Recognition of a YdhG-like domain by a helical minibinder

A tyrosine on a loop of the target, a YdhG-like domain-containing protein from Bacteroidota, meets three helices of a 63-residue minibinder. The site also includes a group of aromatic and aliphatic side chains and a loop rich in basic residues. None of the binders described here has been made or assayed; their structures and binding effects are all predictions.

Target sequence: MTNVDAYITNIEGTQGEIMTVLNDIIMNNDRMESKLRYGIPFYFQKSWVCYLNPLKMGGIELCFLRAIELSNENGLLDFKKRKQVAGITYSSLEDINLTHLIPVIQEALILDESVKYESKRNK

Starting binder: MRRLAEHILRVGREQGFSEEEMEALRAKLEKMIEKGYSYPSFIDLLIELAGDSFAAALSSAED

The two are predicted to dock like this:
């Protein structure tokens, strides 16, 4: 049992249910690991891939750290006013569509394995 | 949120920010906290600052 598992178990209601399902889907990748960072669940393989952001008004946003480098061909990733981070917002279990979600996760894992993140700062 | 902001400041220092750059970063973070920005906005900034060091920076973060 991970610290993330314990964290999710203590989240009540629909948010806890959504987090449980998302965590199970994400952790169904053999090399994926989970850790709490800043009090919320983060997931890494070789480097950090995604995290779960509980929304103050309800629901969960699954955020991808390198979303700008993903295809976003189904338009699921919402950048809002961010540059690199985008996410998918789930208000209920019915919003979780595996046919759409699994390809996004798999693309993010391939990116993590094959492409280093480069610094934007001029050295 | 303060813990994430403090971590961003540490990353800036580790990346070699000048005193002027650090002061600008501090002011930006205080404004973001005051405006109630959420985790994704702060993490977006951390990625921008850390670049290819992001994995190491996040791994050194406290729970």
């Amino acid at each position: 049992m991970t610290n993330v598992d314990a964290y999710i178990t203590n989240i009540e209601g629909t948010q806890g249910e959504i987090m449980t399902v998302l965590n199970d889907i994400i952790m169904n990748n053999d090399r994926m690991e989970s850790k709490l960072r800043y009090g919320i669940p983060f997931y890494f393989q070789k480097s950090w891939v995604c995290y779960l952001n509980p929304l103050k008004m309800g629901g969960i946003e699954l955020c991808f750290l390198r979303a700008i480098e993903l295809s976003n061909e189904n338009g699921l990733l919402d950048f809002k006013k961010r540059k690199q981070v985008a996410g998918i917002t789930y208000s209920s279990l019915e919003d979780i569509n595996l046919t759409h979600l699994i390809p996004v996760i798999q693309e993010a894992l391939i990116l993590d394995e094959s492409v280093k993140y480069e610094s934007k700062r001029n050295k | 949120m303060r813990r994430l902001a403090e971590h961003i400041l540490r990353v800036g220092r580790e990346q070699g920010f000048s005193e002027e750059e650090m002061e600008a970063l501090r002011a930006k973070l205080e404004k973001m906290i005051e405006k109630g920005y959420s985790y994704p906005s702060f993490i977006d900034l951390l990625i921008e600052l850390a670049g290819d060091s992001f994995a190491a920076a996040l791994s050194s973060a406290e729970d």

The tyrosine is target Tyr38, and the binder surrounds it with Leu4, His7, Tyr39, Leu58 and Ala61. Binder helix 3 crosses target Tyr51 and reaches the loop from Arg82 to Val85, while helix 4 lies against target Trp48. Each variant is compared with the baseline, the best design up to that point.

The first variant combines F17Y and D52I in the binder's loops, and our model suggests that the pair hinders recognition. In the baseline, Phe17 rests against target Arg121 and Asp52 shares a backbone hydrogen bond with target Tyr117. The variant cannot be placed reliably, so its contacts offer no explanation. The baseline stands.

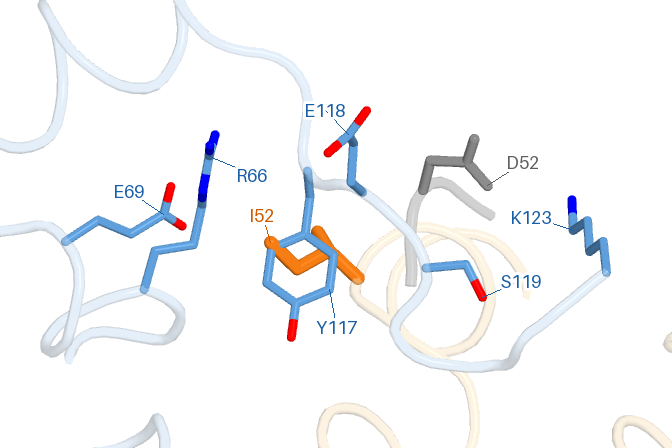
D52I overlaid on the earlier pose near target Tyr117 and Ser119, with the old side chain gray, the new one orange and target residues blue. Each close-up shows one of several predicted models, with close polar atoms joined by dashes; the text goes by what most predictions agree on, which may be fewer bonds.

With L49V in helix 3 and L58I in helix 4, the predicted interface is far better than the baseline's. Binder Ile58 keeps the backbone hydrogen bond to target Arg37 and the packing against Phe42 and Trp48, but exchanges Tyr38 for Leu65. Binder Val49 only grazes target Arg121, where leucine had no lasting contact. Isoleucine's branching may fit the hydrophobic patch better, although the mutations are not separated. Both are carried forward.

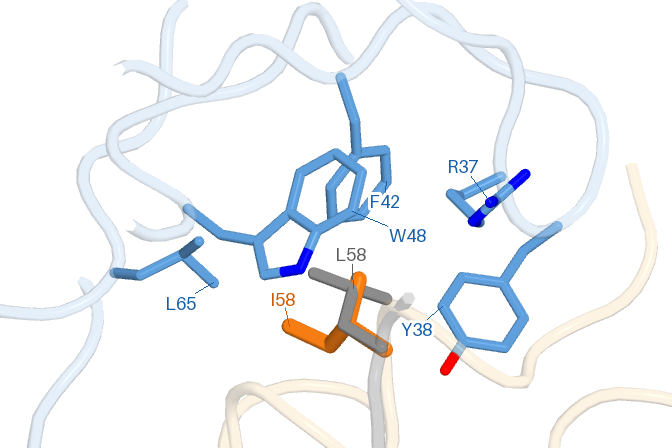
L58I among target Arg37, Tyr38, Phe42, Trp48 and Leu65.

For the reversion V49L together with A55I in helix 4, the computed effect on binding is strongly unfavorable. Binder Ile55 keeps alanine's backbone hydrogen bond to target Trp48 and adds packing on Ser47 and Trp48, yet binder Ser59 loses its backbone bond to target Arg37. The branched side chain may displace the helix, though the reversion, which removes the light touch on target Arg121, may also matter. Neither is kept.

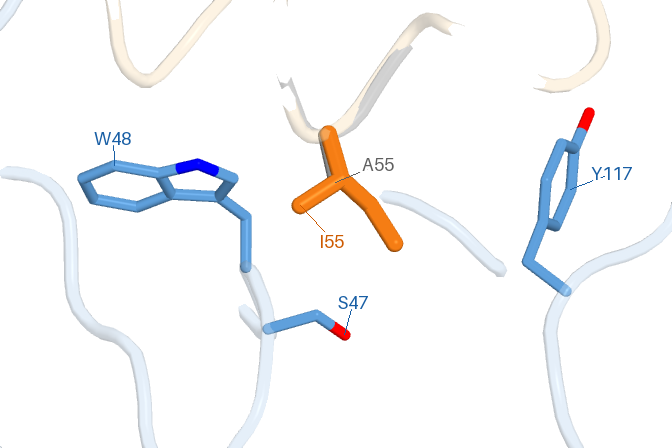
A55I beside target Ser47, Trp48 and Tyr117.

Pairing P40T with A55Y sends predicted affinity sharply down. Binder Pro40, early in helix 3, fits against target Tyr51, Asn53, Cys63 and Arg82; threonine hydrogen-bonds to Tyr51 and Arg82 but leaves the other two. Binder Tyr55 adds packing on target Ser47 and Trp48, while binder Tyr39 loses its bond to the target backbone. New polar bonds may be poor compensation for proline's fit, but either mutation could be responsible, and both are dropped.

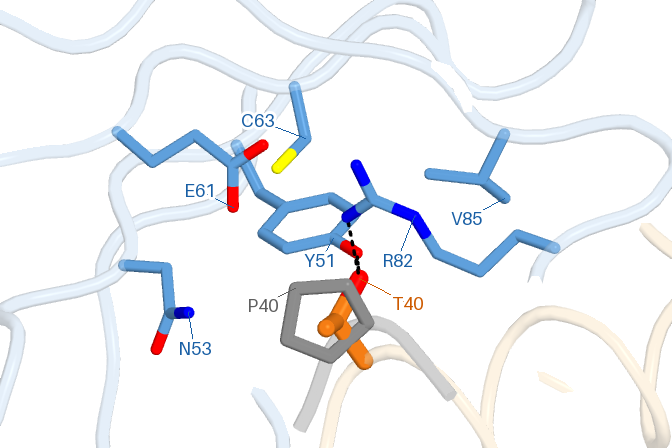
P40T with target Tyr51, Asn53, Cys63 and Arg82.

Our model suggests that S41D in helix 3 and D63N at the C terminus together enhance recognition. Binder Asn63 stays against target Leu36 and adds a hydrogen bond to Arg37. Binder Asp41, like the serine, only brushes target Arg82, though its negative charge could favor that basic neighborhood. Both mutations enter the baseline.

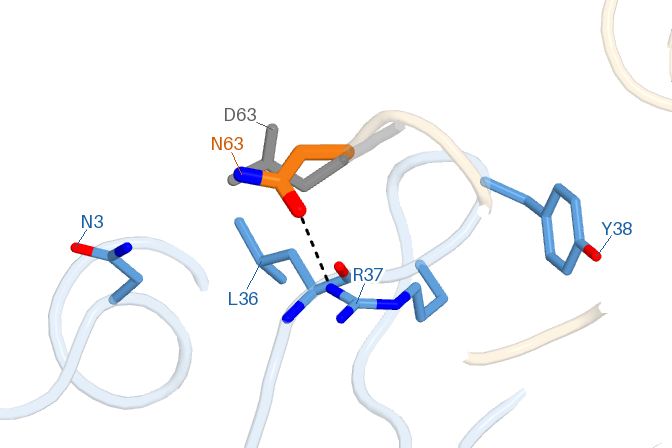
D63N near target Leu36, Arg37 and Tyr38.

The variant bearing E48D and I58M has a modelled interface far worse than the baseline's. In helix 3, the shorter Asp48 loses the salt bridge that glutamate makes with target Lys83. Binder Met58 gives up target Leu65 for Tyr38, restoring the pattern seen with leucine. Either loss is a plausible cause, and the baseline is retained.

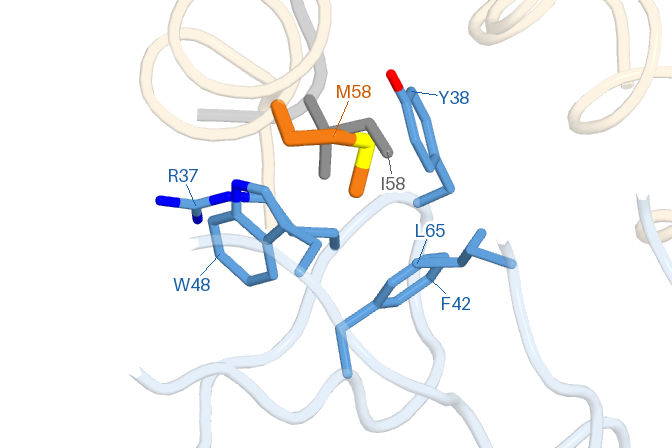
I58M among target Arg37, Tyr38, Phe42, Trp48 and Leu65.

For F17K with I47M, the prediction for binding is favorable. In helix 3, Ile47 of the baseline packs only against target Leu65, whereas the longer, flexible methionine also reaches Gln84 and Tyr117. Binder Lys17 gives up a marginal contact with target Arg121, and binder Ser38 and Asp52 gain hydrogen bonds to target Arg82 and Ser119, respectively. Fuller packing may explain the gain, but the credit belongs to the pair, and both are adopted.

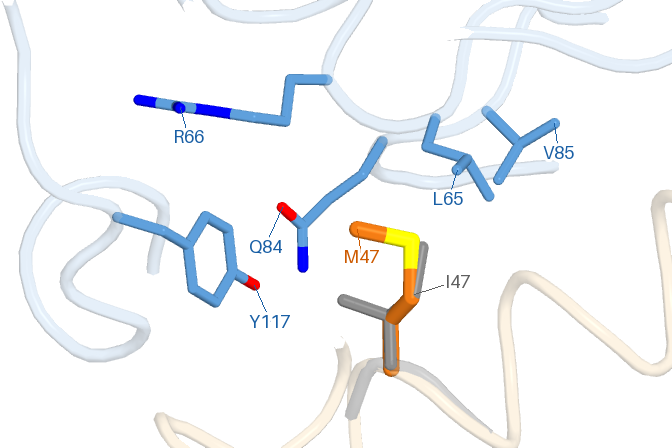
I47M with target Leu65, Gln84 and Tyr117.

The single mutation I58P lowers predicted affinity greatly. Proline touches target Phe44 and Trp48 but loses isoleucine's packing on Arg37, Phe42 and Leu65, along with the backbone bond to Arg37. Lacking an amide hydrogen and constrained by its ring, it probably distorts helix 4 as well as leaving the patch poorly covered. The binder keeps Ile58.

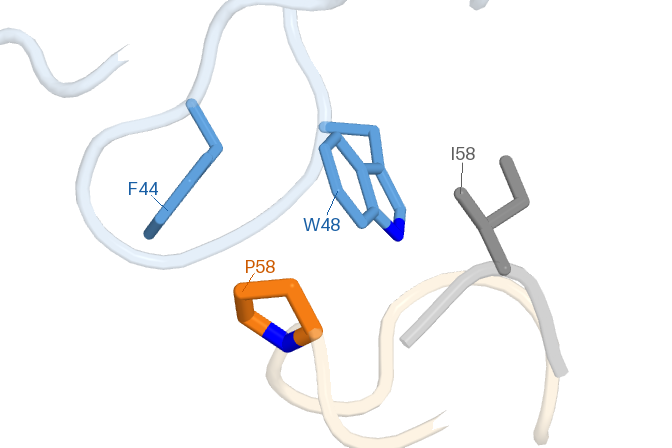
I58P beside target Phe44 and Trp48, with the old binder overlaid on the new pose.

When H7L in helix 1 accompanies S38Y in the loop before helix 3, our model suggests that recognition suffers severely. Binder His7 both packs against and hydrogen-bonds to target Tyr38, and binder Ser38 bonds to target Arg82. Leucine cannot supply the first bond, and tyrosine may be too bulky for the second, but the variant has no dependable pose to confirm this. Both are discarded.

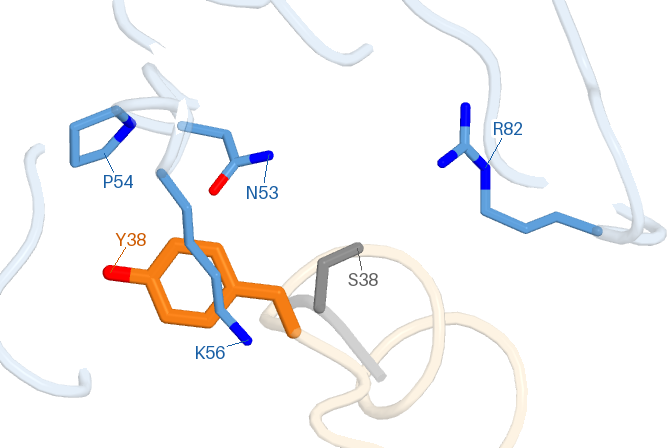
Binder S38Y near target Asn53, Pro54, Lys56 and Arg82.

With E48K and A55Q, the predicted interface is about equal to the baseline's. Binder Glu48 by now scarcely meets target Lys83, so reversing its charge may cost little; the lysine finds no stable partner. Binder Gln55 packs against and hydrogen-bonds to target Ser47 and Trp48, while binder Asp44 loses packing on target Lys83. Position 55 can evidently hold more than alanine, but the added contacts bring no net gain, and the baseline stays.

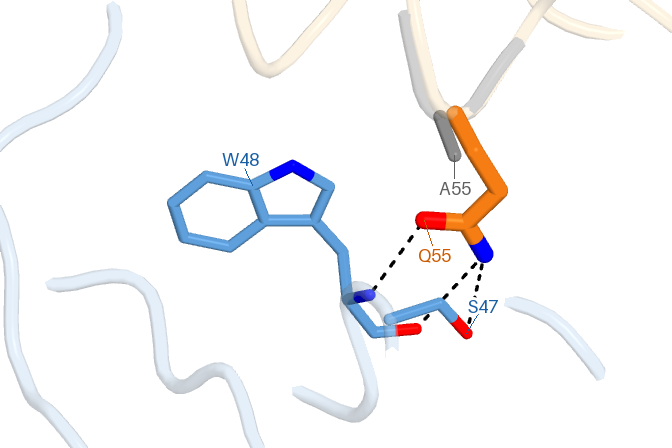
A55Q against target Ser47 and Trp48.

For M47I combined with I58P, the computed verdict on binding is strongly unfavorable. The variant replaces two binder side chains that rest on target Leu65, and no trustworthy pose emerges. The result agrees with that for proline alone and leaves the reversion's share unknown. Neither is carried forward.

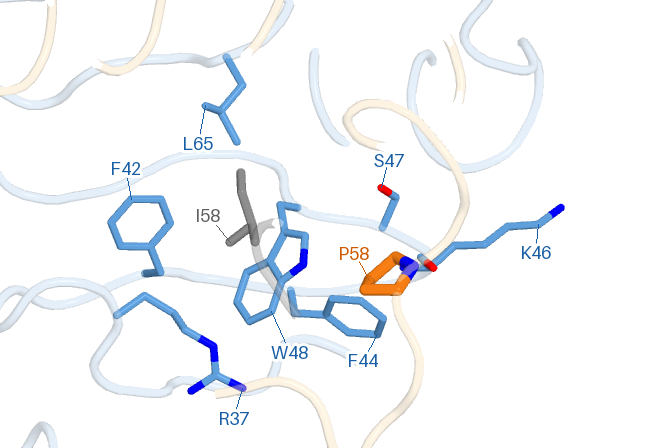
I58P overlaid on the earlier pose, near target Arg37, Phe42, Trp48 and Leu65.

On its own, D44M in helix 3 brings a steep fall in predicted affinity. Binder Asp44 hydrogen-bonds to the backbone of target Lys83, Gln84 and Val85. Methionine still lies against target Arg82 and Lys83 but makes none of those bonds. The loop probably offers a cradle of backbone amides, which a carboxylate can satisfy and a nonpolar chain cannot. Aspartate remains.

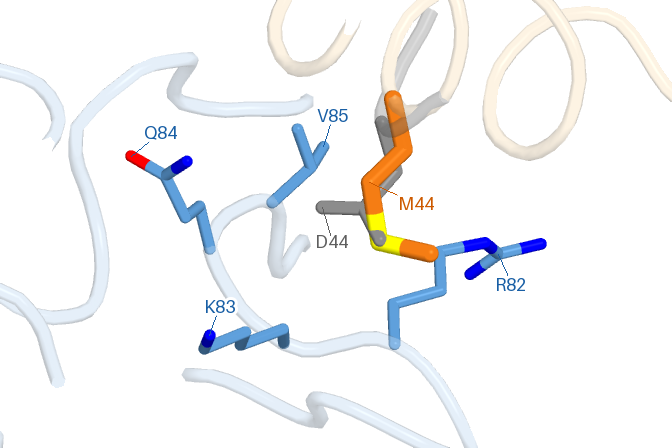
D44M at the target loop from Arg82 to Val85.

Our model suggests that Y39R, at the start of helix 3, enhances recognition. Arginine keeps the hydrogen bond to the backbone of target Tyr38 and the contact with Ile40, but no longer packs against Tyr38 itself. Binder Ile43 and Leu46 take over that role, so removing the binder's ring may let the target's ring settle against the helix. The mutation is kept, despite the loss of polar contacts with target Arg82.

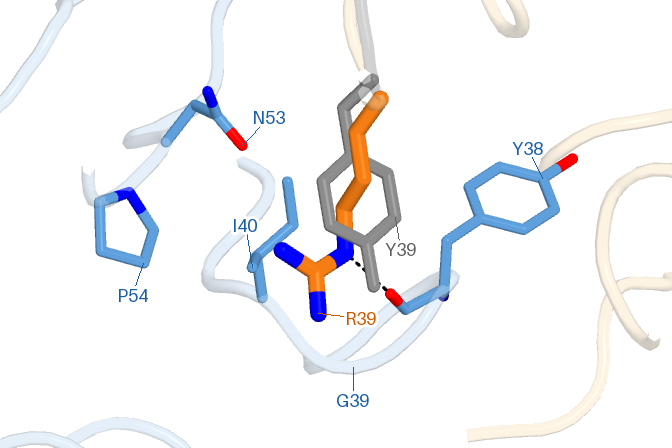
Y39R near target Tyr38, Ile40 and Asn53.

With L4M in helix 1 and D44E, the modelled interface is better than the baseline's. Binder Met4 lies against target Tyr38, as leucine does. Binder Glu44 preserves the backbone bonds to target Lys83, Gln84 and Val85 and extends its packing to Lys83 and Gln84. Binder Asp41 regains a salt bridge to target Arg82, and binder Glu62 bonds to the backbone of target Tyr38 as binder Arg39 lets go of it. The longer acid may seat the loop better, though it is not tested alone. Both join the baseline.

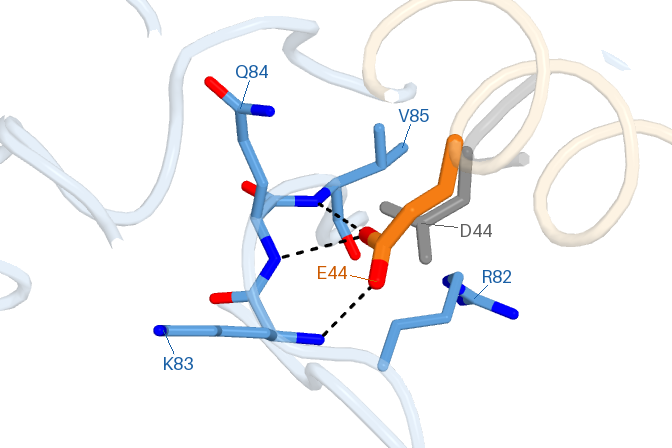
D44E with target Arg82, Lys83, Gln84 and Val85.

For D41T with E44L, the expected effect on binding is highly unfavorable. The mutations remove the carboxylates that pair with target Arg82 and hold the adjoining backbone. The variant has no reliable placement, so lost polar anchoring is an inference, albeit one consistent with D44M. Both acids stay.

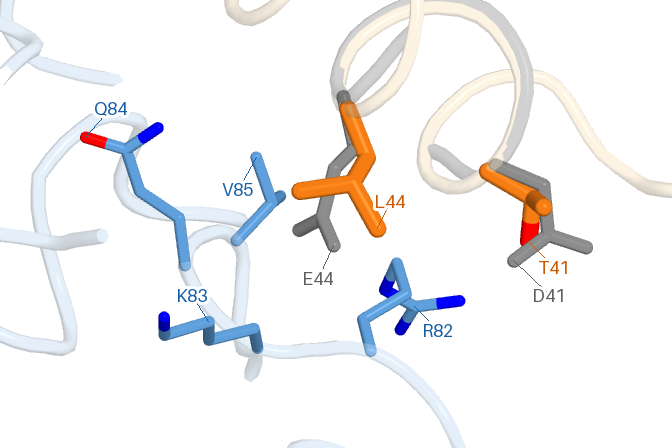
E44L and D41T overlaid on the earlier pose, beside target Arg82 to Val85.

Introducing P40L and E62V drives predicted affinity far down. Binder Leu40 keeps proline's partners and adds target Asn53, but binder Glu44 loses packing on target Val85. In the binder's tail, Val62 loses the backbone bond to target Tyr38, and Asn63 its bond to target Arg37. Bulk at position 40, a loosened tail or both may be at fault, and the pair is set aside.

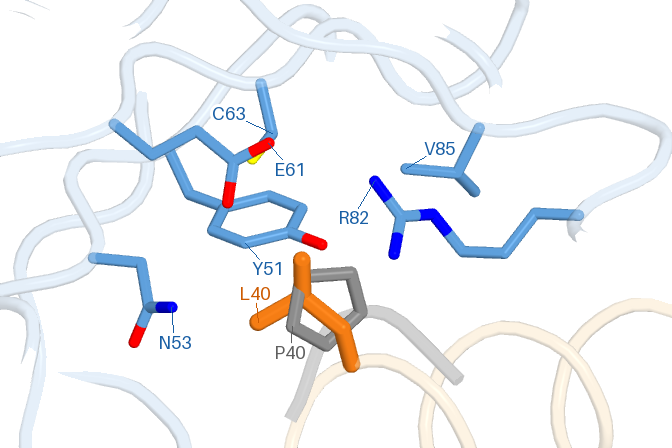
P40L among target Tyr51, Asn53, Cys63 and Arg82.

Our model suggests that I43Y in helix 3 greatly hinders recognition. Tyrosine retains isoleucine's contacts with target Phe42 and Tyr51 and adds Tyr38 and Ile40. However, binder Pro40, Leu46 and Ile58 lose their hold on target Cys63, Tyr38 and Leu65, respectively. The large ring seems to act as a wedge, gaining contacts at its neighbors' expense. Isoleucine is retained.

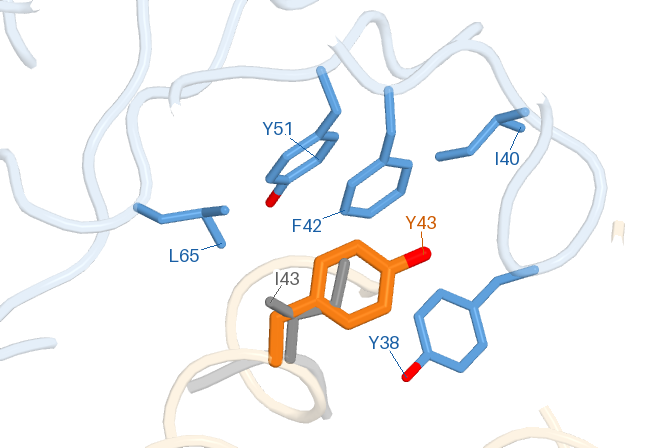
I43Y with target Tyr38, Ile40, Phe42 and Tyr51.

With M4R, the predicted interface is worse than the baseline's. Methionine packs against target Tyr38, whereas arginine only skims it. Binder Phe42, Ile43 and Ile58 gain contact with that ring without making up the difference, which suggests that a nonpolar side chain suits position 4 better. The mutation is not kept.

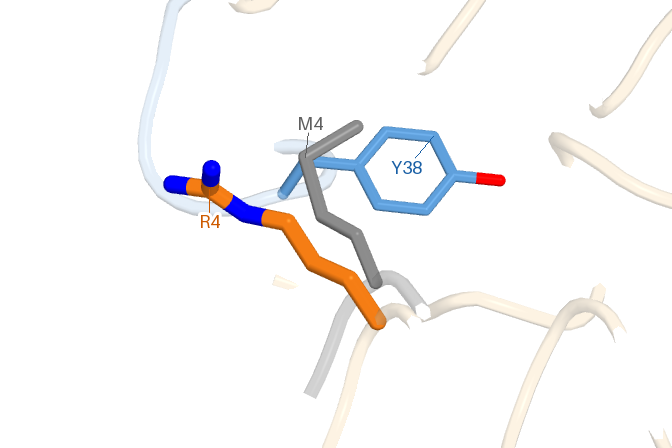
M4R beside target Tyr38.

The best design overall carries L4M, F17K, Y39R, S41D, D44E, I47M, L49V, L58I and D63N. It is predicted to be far better than the start, and its interface is modelled with confidence.

Final binder: MRRMAEHILRVGREQGKSEEEMEALRAKLEKMIEKGYSRPDFIELLMEVAGDSFAAAISSAEN

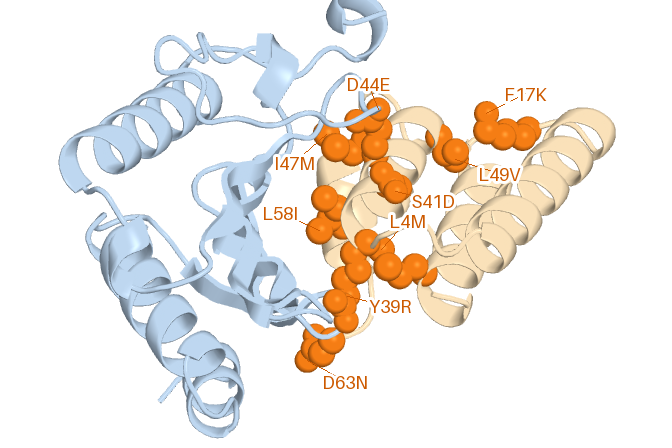
The final complex, with the target pale blue, the binder pale orange and the side chains that differ from the start as orange spheres.

The predictions favor a binder that anchors the target's basic loop with a carboxylate at position 44, glutamate in the best design, supported by Asp41 opposite target Arg82. Beside this anchor they favor closely fitted nonpolar residues: binder Pro40 and Ile43 on target Tyr51, binder Met47 between target Leu65 and Tyr117, and binder Ile58 across target Phe42, Trp48 and Leu65. Target Tyr38 is best served by a nonpolar residue at binder position 4, alongside His7 and Leu46, with arginine in place of tyrosine at 39. The binder's tail adds hydrogen bonds to the same target loop. Of the retained mutations, only Y39R improves the prediction in isolation; the others are supported as pairs.

The predictions disfavor a nonpolar residue at binder position 44, proline at 58, tyrosine at 43 and arginine at 4. Paired mutations also counsel caution in replacing Pro40 or His7, or in placing isoleucine or tyrosine at 55. A larger side chain appears worthwhile only when the rest of the interface stays seated around it.